Design review of a nanobody against Cas2

The target is the CRISPR-associated endoribonuclease Cas2 from Clostridiaceae.

Target sequence: MIKGIVAYDITNNRYRNRLSKILENYAQRVQYSLFEFELPQDVHNKMLQDIEKLYRSYITYAYNAGNVDELTKSIRIYYMCEGCINKRLIYDYGKGDKKDKFII

Starting nanobody, numbered sequentially rather than by an antibody scheme: QVQLQESGGGLVQPGGSLRLSCTASESILNMIAIGWYRQISGKERELVARIIIELDTIDYSDSVKGRFTITRDNTKNTVYLQMNSLKRGDTAVYYCNALYVRGFTPSEIWGQGTQVTVSS

This is the structural model for those sequences.
Amino acid sequence: MIKGIVAYDITNNRYRNRLSKILENYAQRVQYSLFEFELPQDVHNKMLQDIEKLYRSYITYAYNAGNVDELTKSIRIYYMCEGCINKRLIYDYGKGDKKDKFII
Amino acid sequence: QVQLQESGGGLVQPGGSLRLSCTASESILNMIAIGWYRQISGKERELVARIIIELDTIDYSDSVKGRFTITRDNTKNTVYLQMNSLKRGDTAVYYCNALYVRGFTPSEIWGQGTQVTVSS
């Protein structure tokens, strides 16, 4: 299992929403622009392909429009070992480091 | 790292023609954009011509429209700038430029430049 997080600072609403929808197929949203994933190698590779395709489309759009600010926006993926994940600190109403849904 | 290799510059008389080549170390189909800029002595670099790969569109500066043509050969990872009806004002260092995505960050690469001199 490959474990990590995806963080992004995409400011364009259309592309940010498209990225979010892609990530919901692969990962758990834990903050507005932060997702956690735990995936088999092949599913992880598919997620990367989908993200890269969207990011290329975003940069092409921004470059063609001459929007220099959007060209500086990025997507970051950080990988975590199992021991490092077990040391997470989570401050919320949930059960700390478990992937539970928020109870209404 | 993508590398760009330019060739084809030189000395030419007004009204003459030159063809510049830029060969990339990787497939140009993977780039966002590739094209040519020039730097006239004492001025900033300016766009001459570019191809936006995914959109398959071409932009020319107004000063070269109708005289210069950018083309590509995807099998050779090469773009060409055909420069016709050259004027003394076209004298500059011509740079190949590419924008590509590395990881999830855009990266811009420049060639070393090739001198084009239009003089009688």

All structures here are computed rather than measured, so every effect on binding should be read as a prediction.

F104H seems to diminish predicted affinity sharply. In the starting design, which is the first template, Phe104 of the binder's CDR3 sits in a largely hydrophobic pocket formed by target Ile51, Glu52, Tyr55, Ile75 and Ile77. With histidine, the binder cannot be placed reliably. The smaller, more polar ring probably suits these surroundings poorly.

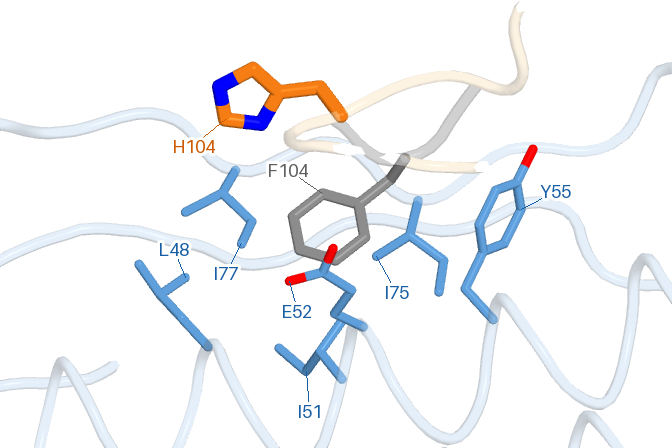
F104H, with the old side chain in gray, the new one in orange and target residues, including Ile51, Tyr55 and Ile75, in blue. The close-ups each come from a single predicted structure, whose polar contacts are dashed; a bond that most other predictions lack is treated as absent in the text.

In the F104L variant, the binder's modelled hold on the target is stronger. Leucine packs against the same target residues as phenylalanine, although the backbone hydrogen bond to target Tyr55 disappears and binder Ile32 and Pro106 lose contact with target Ile59. A flexible aliphatic side chain may fit among the pocket's isoleucines well enough to outweigh those losses. This variant becomes the template.

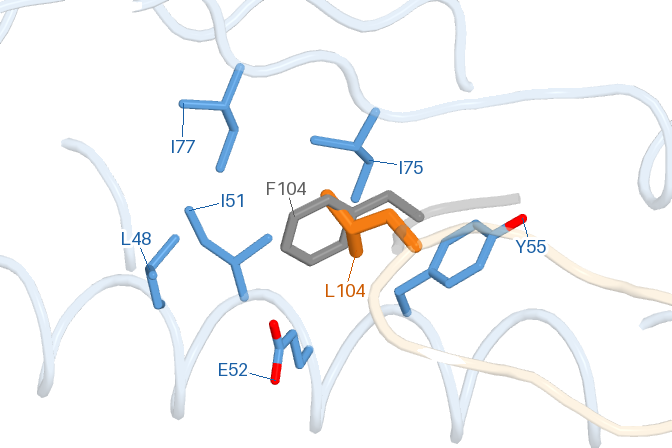
F104L among target Leu48, Ile51, Glu52, Tyr55, Ile75 and Ile77.

Bottom line on N30D with R50Y: much poorer predicted binding. In the template, Asn30 of CDR1 makes a backbone hydrogen bond to target Arg56, and Arg50 of CDR2 lies against target Tyr63. The variant yields no dependable binding pose, so there are no new contacts to inspect, and the loss cannot be assigned to either mutation.

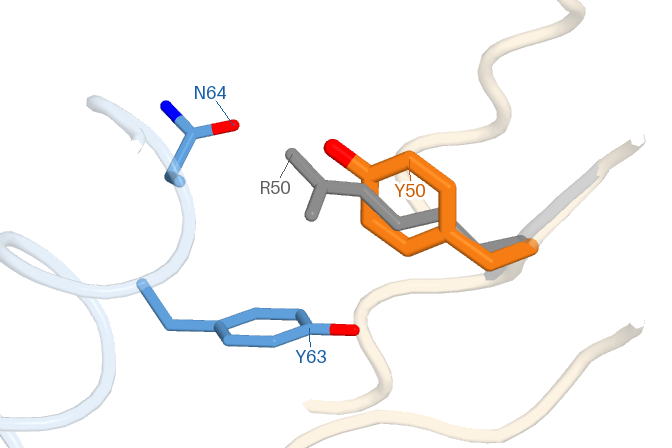
R50Y beside target Tyr63 and Asn64, with the variant laid onto the template's pose.

In the computational screen, L29I with I52L is predicted to weaken binding greatly. Leu29 of CDR1 only grazes target Arg56, and isoleucine there makes no lasting contact. Ile52 of CDR2 rests against target Tyr63 and Asn64, whereas leucine here reaches only Asn64. The altered branching may matter, but the mutations are not tested separately.

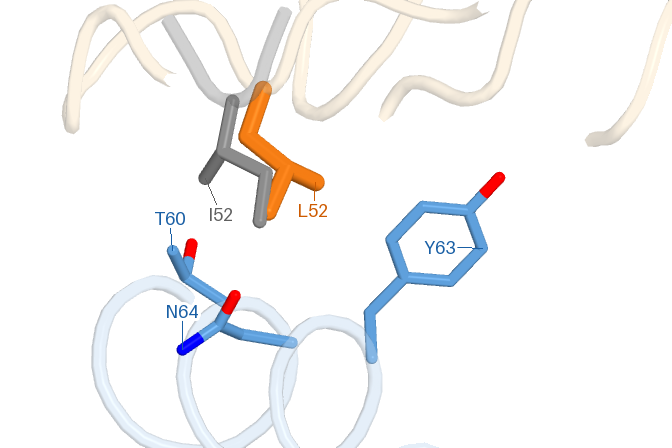
I52L near target Thr60, Tyr63 and Asn64.

The T57K mutation is expected to leave the nanobody better able to bind the target. Thr57 of CDR2 has no consistent partner, while lysine donates a hydrogen bond to target Asn64. Its greater length plausibly brings a polar group within reach of the amide. Lys57 joins Leu104 in the template.

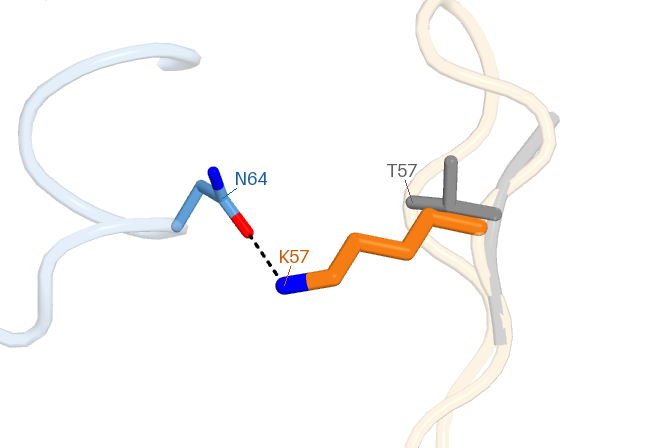
T57K beside target Asn64.

Against the target, the R50L variant is predicted to perform far worse than the template. Binder Arg50 now both packs against target Tyr63 and hydrogen-bonds to it, and leucine keeps only the packing. Binder Met31 also loses a backbone hydrogen bond to target Arg56. New contacts from binder Ile32 to target Ile59 and from binder Glu54 to target Ser57 do not make up the difference, which suggests that arginine's polar tip matters.

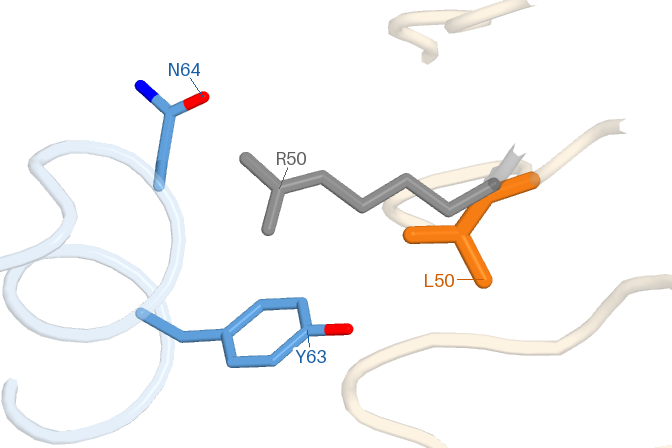
R50L beside target Tyr63 and Asn64.

I52L with L104V appears to reduce computed affinity severely. This time binder Leu52 keeps both target Tyr63 and Asn64, but Val104 merely brushes target Tyr55 and Ile75. Binder Asn30 and Met31 lose their backbone hydrogen bonds to target Arg56, while binder Ile32 gains target Ile59 and binder Glu54 gains target Ser57. Valine is probably too short to fill the pocket, though I52L may contribute too.

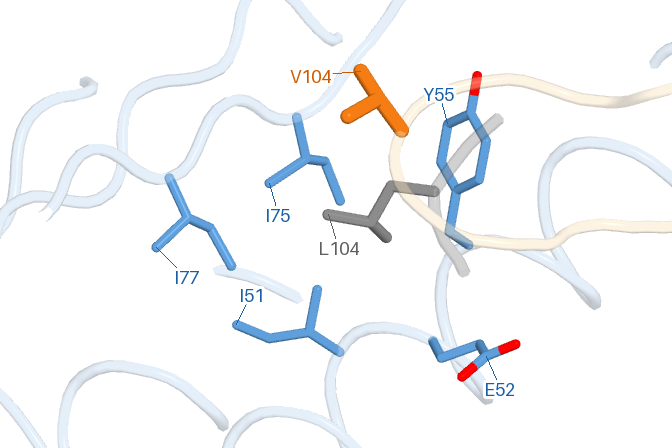
L104V among target Ile51, Glu52, Tyr55, Ile75 and Ile77.

In the R50F variant, the binder's predicted grip is much weaker. Phenylalanine preserves the packing against target Tyr63 but cannot supply arginine's hydrogen bond, and no other contact changes. Together with R50L, this implies that nonpolar contact alone, aromatic or aliphatic, is not enough at this position.

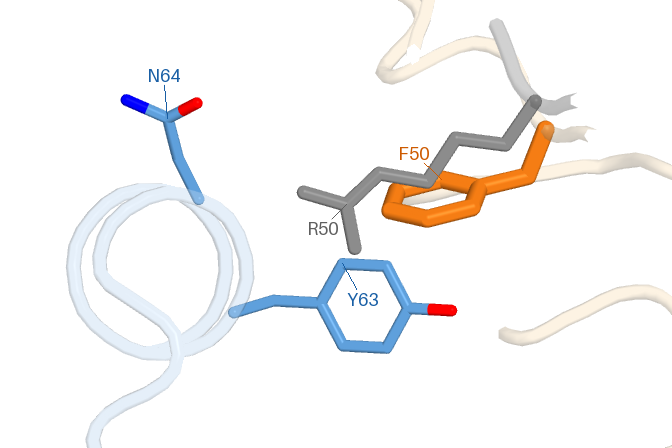
R50F beside target Tyr63 and Asn64.

The verdict on P106A with E108M: improved predicted binding. In CDR3, Pro106 packs only against target Tyr55, whereas alanine also reaches target Ile59 and forms a backbone hydrogen bond to Tyr55, possibly through the amide hydrogen that proline lacks. Binder Glu108 has no stable contact, but methionine lays its flexible, nonpolar chain against target Tyr63.

Elsewhere, the binder's framework Tyr37 gains a hydrogen bond to target Tyr63, and binder Arg50 trades its earlier hydrogen bond for bonds to the backbone of target Tyr63 and Asn64. Binder Met31 loses its backbone bond to target Arg56. Neither mutation can be credited alone, and both enter the template.

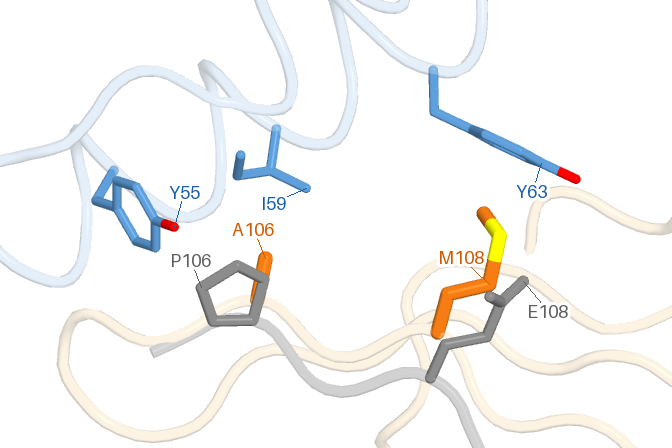
P106A and E108M with target Tyr55, Ile59 and Tyr63.

The screen predicts that L29D leaves binding about unchanged. Neither leucine nor aspartate at this CDR1 position holds a contact with the target, which probably explains why a new charge is tolerated. The template keeps Leu29.

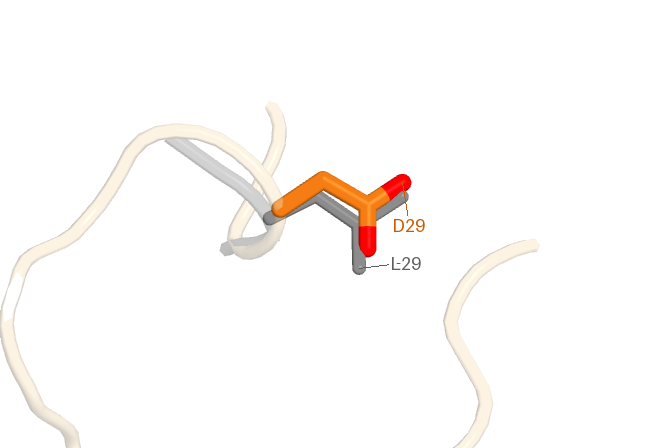
L29D, with no target residue close enough to be drawn.

I32V is expected to leave the nanobody about as able to bind as before. Valine retains this CDR1 position's packing against target Arg56 and Thr60, and binder Val101 gains a backbone hydrogen bond to that arginine. Isoleucine's extra carbon seems dispensable, but the mutation is not carried forward.

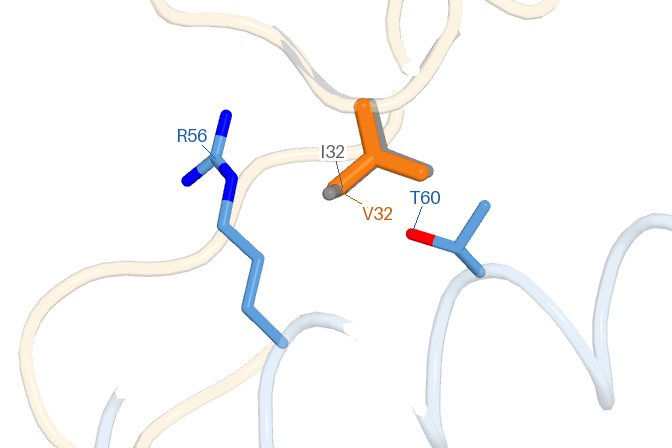
I32V beside target Arg56 and Thr60.

Against the target, the modelled T105R variant performs on par with the template. Threonine and arginine at this CDR3 position both just skim target Tyr55, so the added length and charge apparently find no useful partner. Binder Thr105 stays.

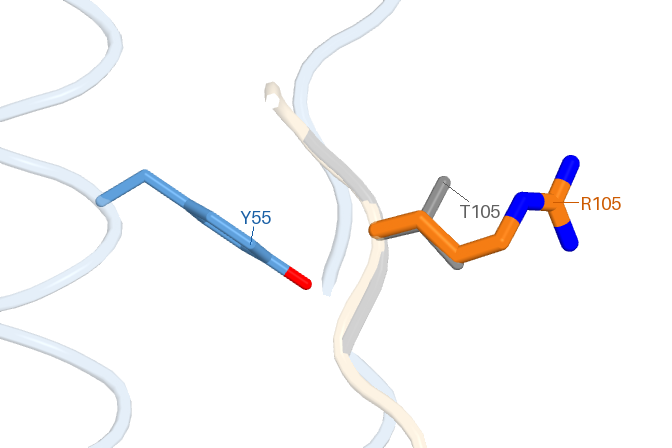
T105R near target Tyr55.

D59F seems to lower predicted affinity. Asp59 of CDR2 has only a glancing contact with target Asn64, and phenylalanine has none that persists. However, binder Arg50 loses its hydrogen bonds to the backbone of target Tyr63 and Asn64, and binder Glu54 stops packing against target Arg56. The aspartate may help position Arg50 through their opposite charges, and it is retained.

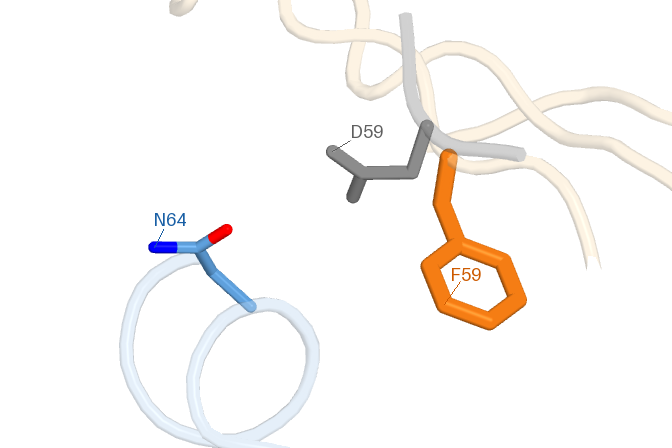
D59F near target Asn64.

In the L99Y variant, the binder's computed hold is weaker. Tyrosine keeps this CDR3 position's contacts with target Ile59 and Tyr63 and adds target Leu71, while binder Leu104 gains a backbone hydrogen bond to target Tyr55. Yet binder Tyr37 loses its bond to target Tyr63, and binder Arg50 loses its bonds to the target backbone. The bulkier ring may disturb that polar network, costing more than the added contacts return.

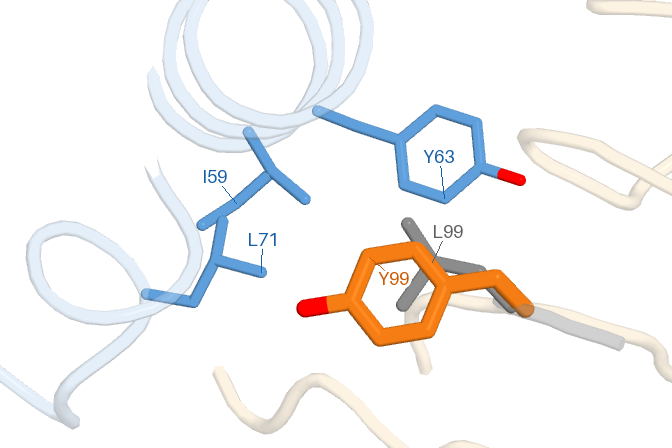
L99Y with target Ile59, Tyr63 and Leu71.

Bottom line on L104E: far poorer modelled binding. Glutamate gives up leucine's packing in the pocket and only grazes target Tyr55. Binder Ala106 loses its backbone bond to that tyrosine, and target Ile59 loses binder Val101 while gaining binder Ile32. Burying a carboxylate among isoleucines is likely too costly.

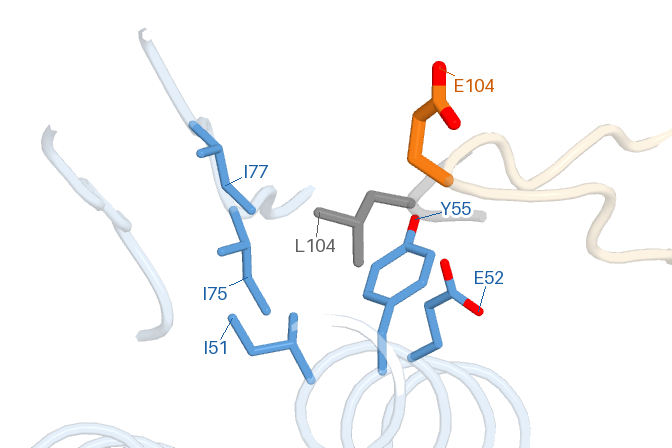
L104E with target Ile51, Glu52, Tyr55, Ile75 and Ile77.

In the screen, L104R is predicted to weaken binding. Arginine replaces leucine's close packing with marginal contacts to target Leu48, Glu52 and Tyr55, forming no salt bridge with the glutamate. Binder Val101 loses target Tyr55 and Ile59, and binder Ala106 loses its backbone bond. Either charge seems unwelcome here, although the penalty is smaller than for L104E.

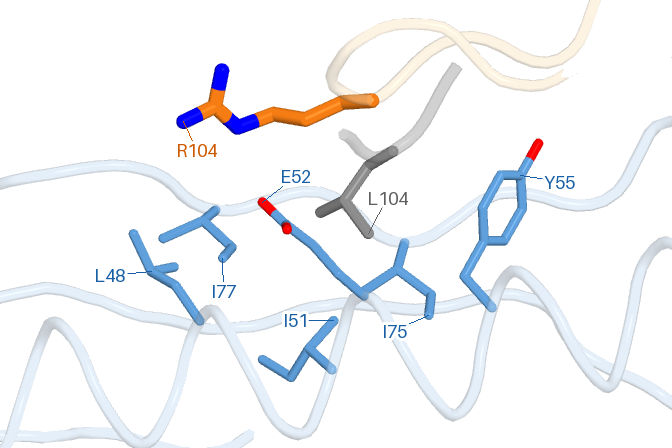
L104R with target Leu48, Ile51, Glu52, Tyr55, Ile75 and Ile77.

The L104Y mutation is expected to leave the nanobody much less able to bind. Tyrosine hydrogen-bonds to the backbone of target Leu48 and makes a backbone bond to target Tyr55. It keeps leucine's packing against target Ile51, Glu52 and Ile77 but not against Tyr55 and Ile75, and binder Glu54 no longer packs against target Arg56. Since phenylalanine reaches the whole pocket, the added hydroxyl may pull the ring out of position.

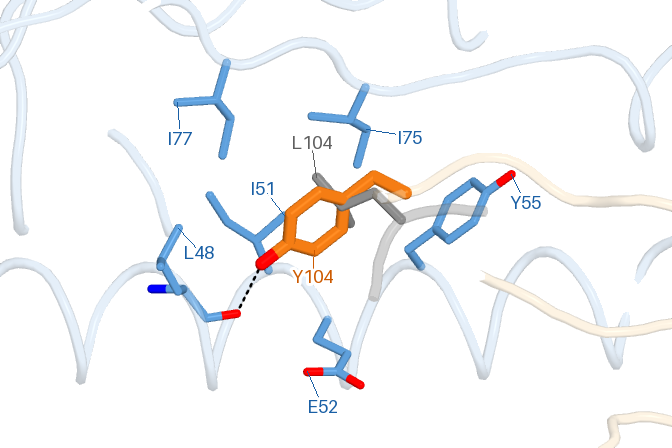
L104Y with target Leu48, Ile51, Glu52, Tyr55, Ile75 and Ile77.

Against the target, I52R with L104S is predicted to perform far worse than the template. Binder Ile52 ordinarily packs against target Tyr63 and Asn64, and binder Leu104 fills the pocket, but this variant settles into no trustworthy pose. Losing hydrophobic packing at both sites is a plausible cause, though their shares cannot be separated.

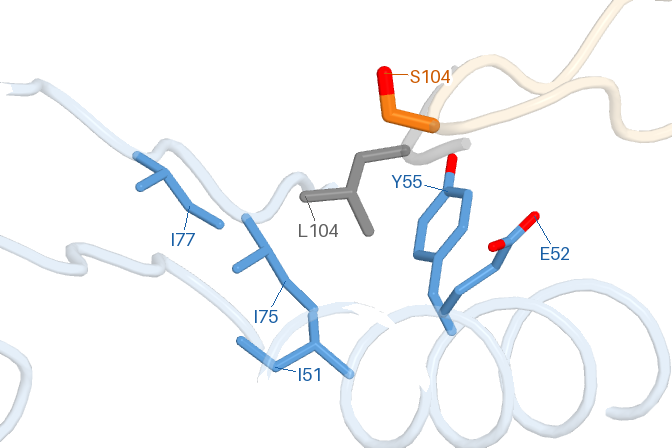
L104S with target Ile51, Glu52, Tyr55, Ile75 and Ile77.

The best design overall carries T57K, F104L, P106A and E108M. It is predicted to bind far better than the starting nanobody, and its interface is modelled with confidence.

Final sequence: QVQLQESGGGLVQPGGSLRLSCTASESILNMIAIGWYRQISGKERELVARIIIELDKIDYSDSVKGRFTITRDNTKNTVYLQMNSLKRGDTAVYYCNALYVRGLTASMIWGQGTQVTVSS

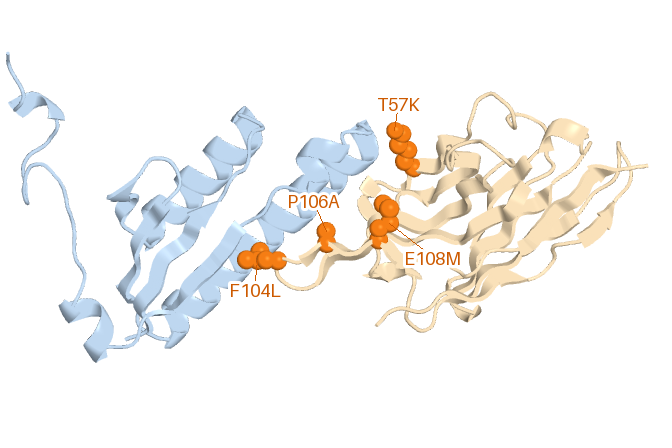
The whole final complex, with the target in pale blue, the binder in pale orange and the side chains that differ from the start as orange spheres.

The predictions favor a binder that fills the target pocket of Ile51, Glu52, Tyr55, Ile75 and Ile77 with a medium-sized hydrophobic side chain at position 104. Leucine is the best tried, ahead of phenylalanine. Charges and polar rings are best avoided there, and probably short side chains too, although those appear only in paired mutations. Nearby, the models favor binder Ala106 and Met108 together, which with binder Leu99 and Val101 cover the target's helical face at Tyr55, Ile59 and Tyr63.

Around target Tyr63 and Asn64, the predictions favor hydrogen bonds as well as packing: long donors at binder Arg50 and Lys57, supported by binder Tyr37, with isoleucine the safer choice at 52. They disfavor nonpolar replacements for Arg50, as well as the aromatic mutations at binder positions 59 and 99 that coincide with the loss of its hydrogen bonds. Binder positions 29, 32 and 105 tolerate the single mutations tried, with no predicted gain.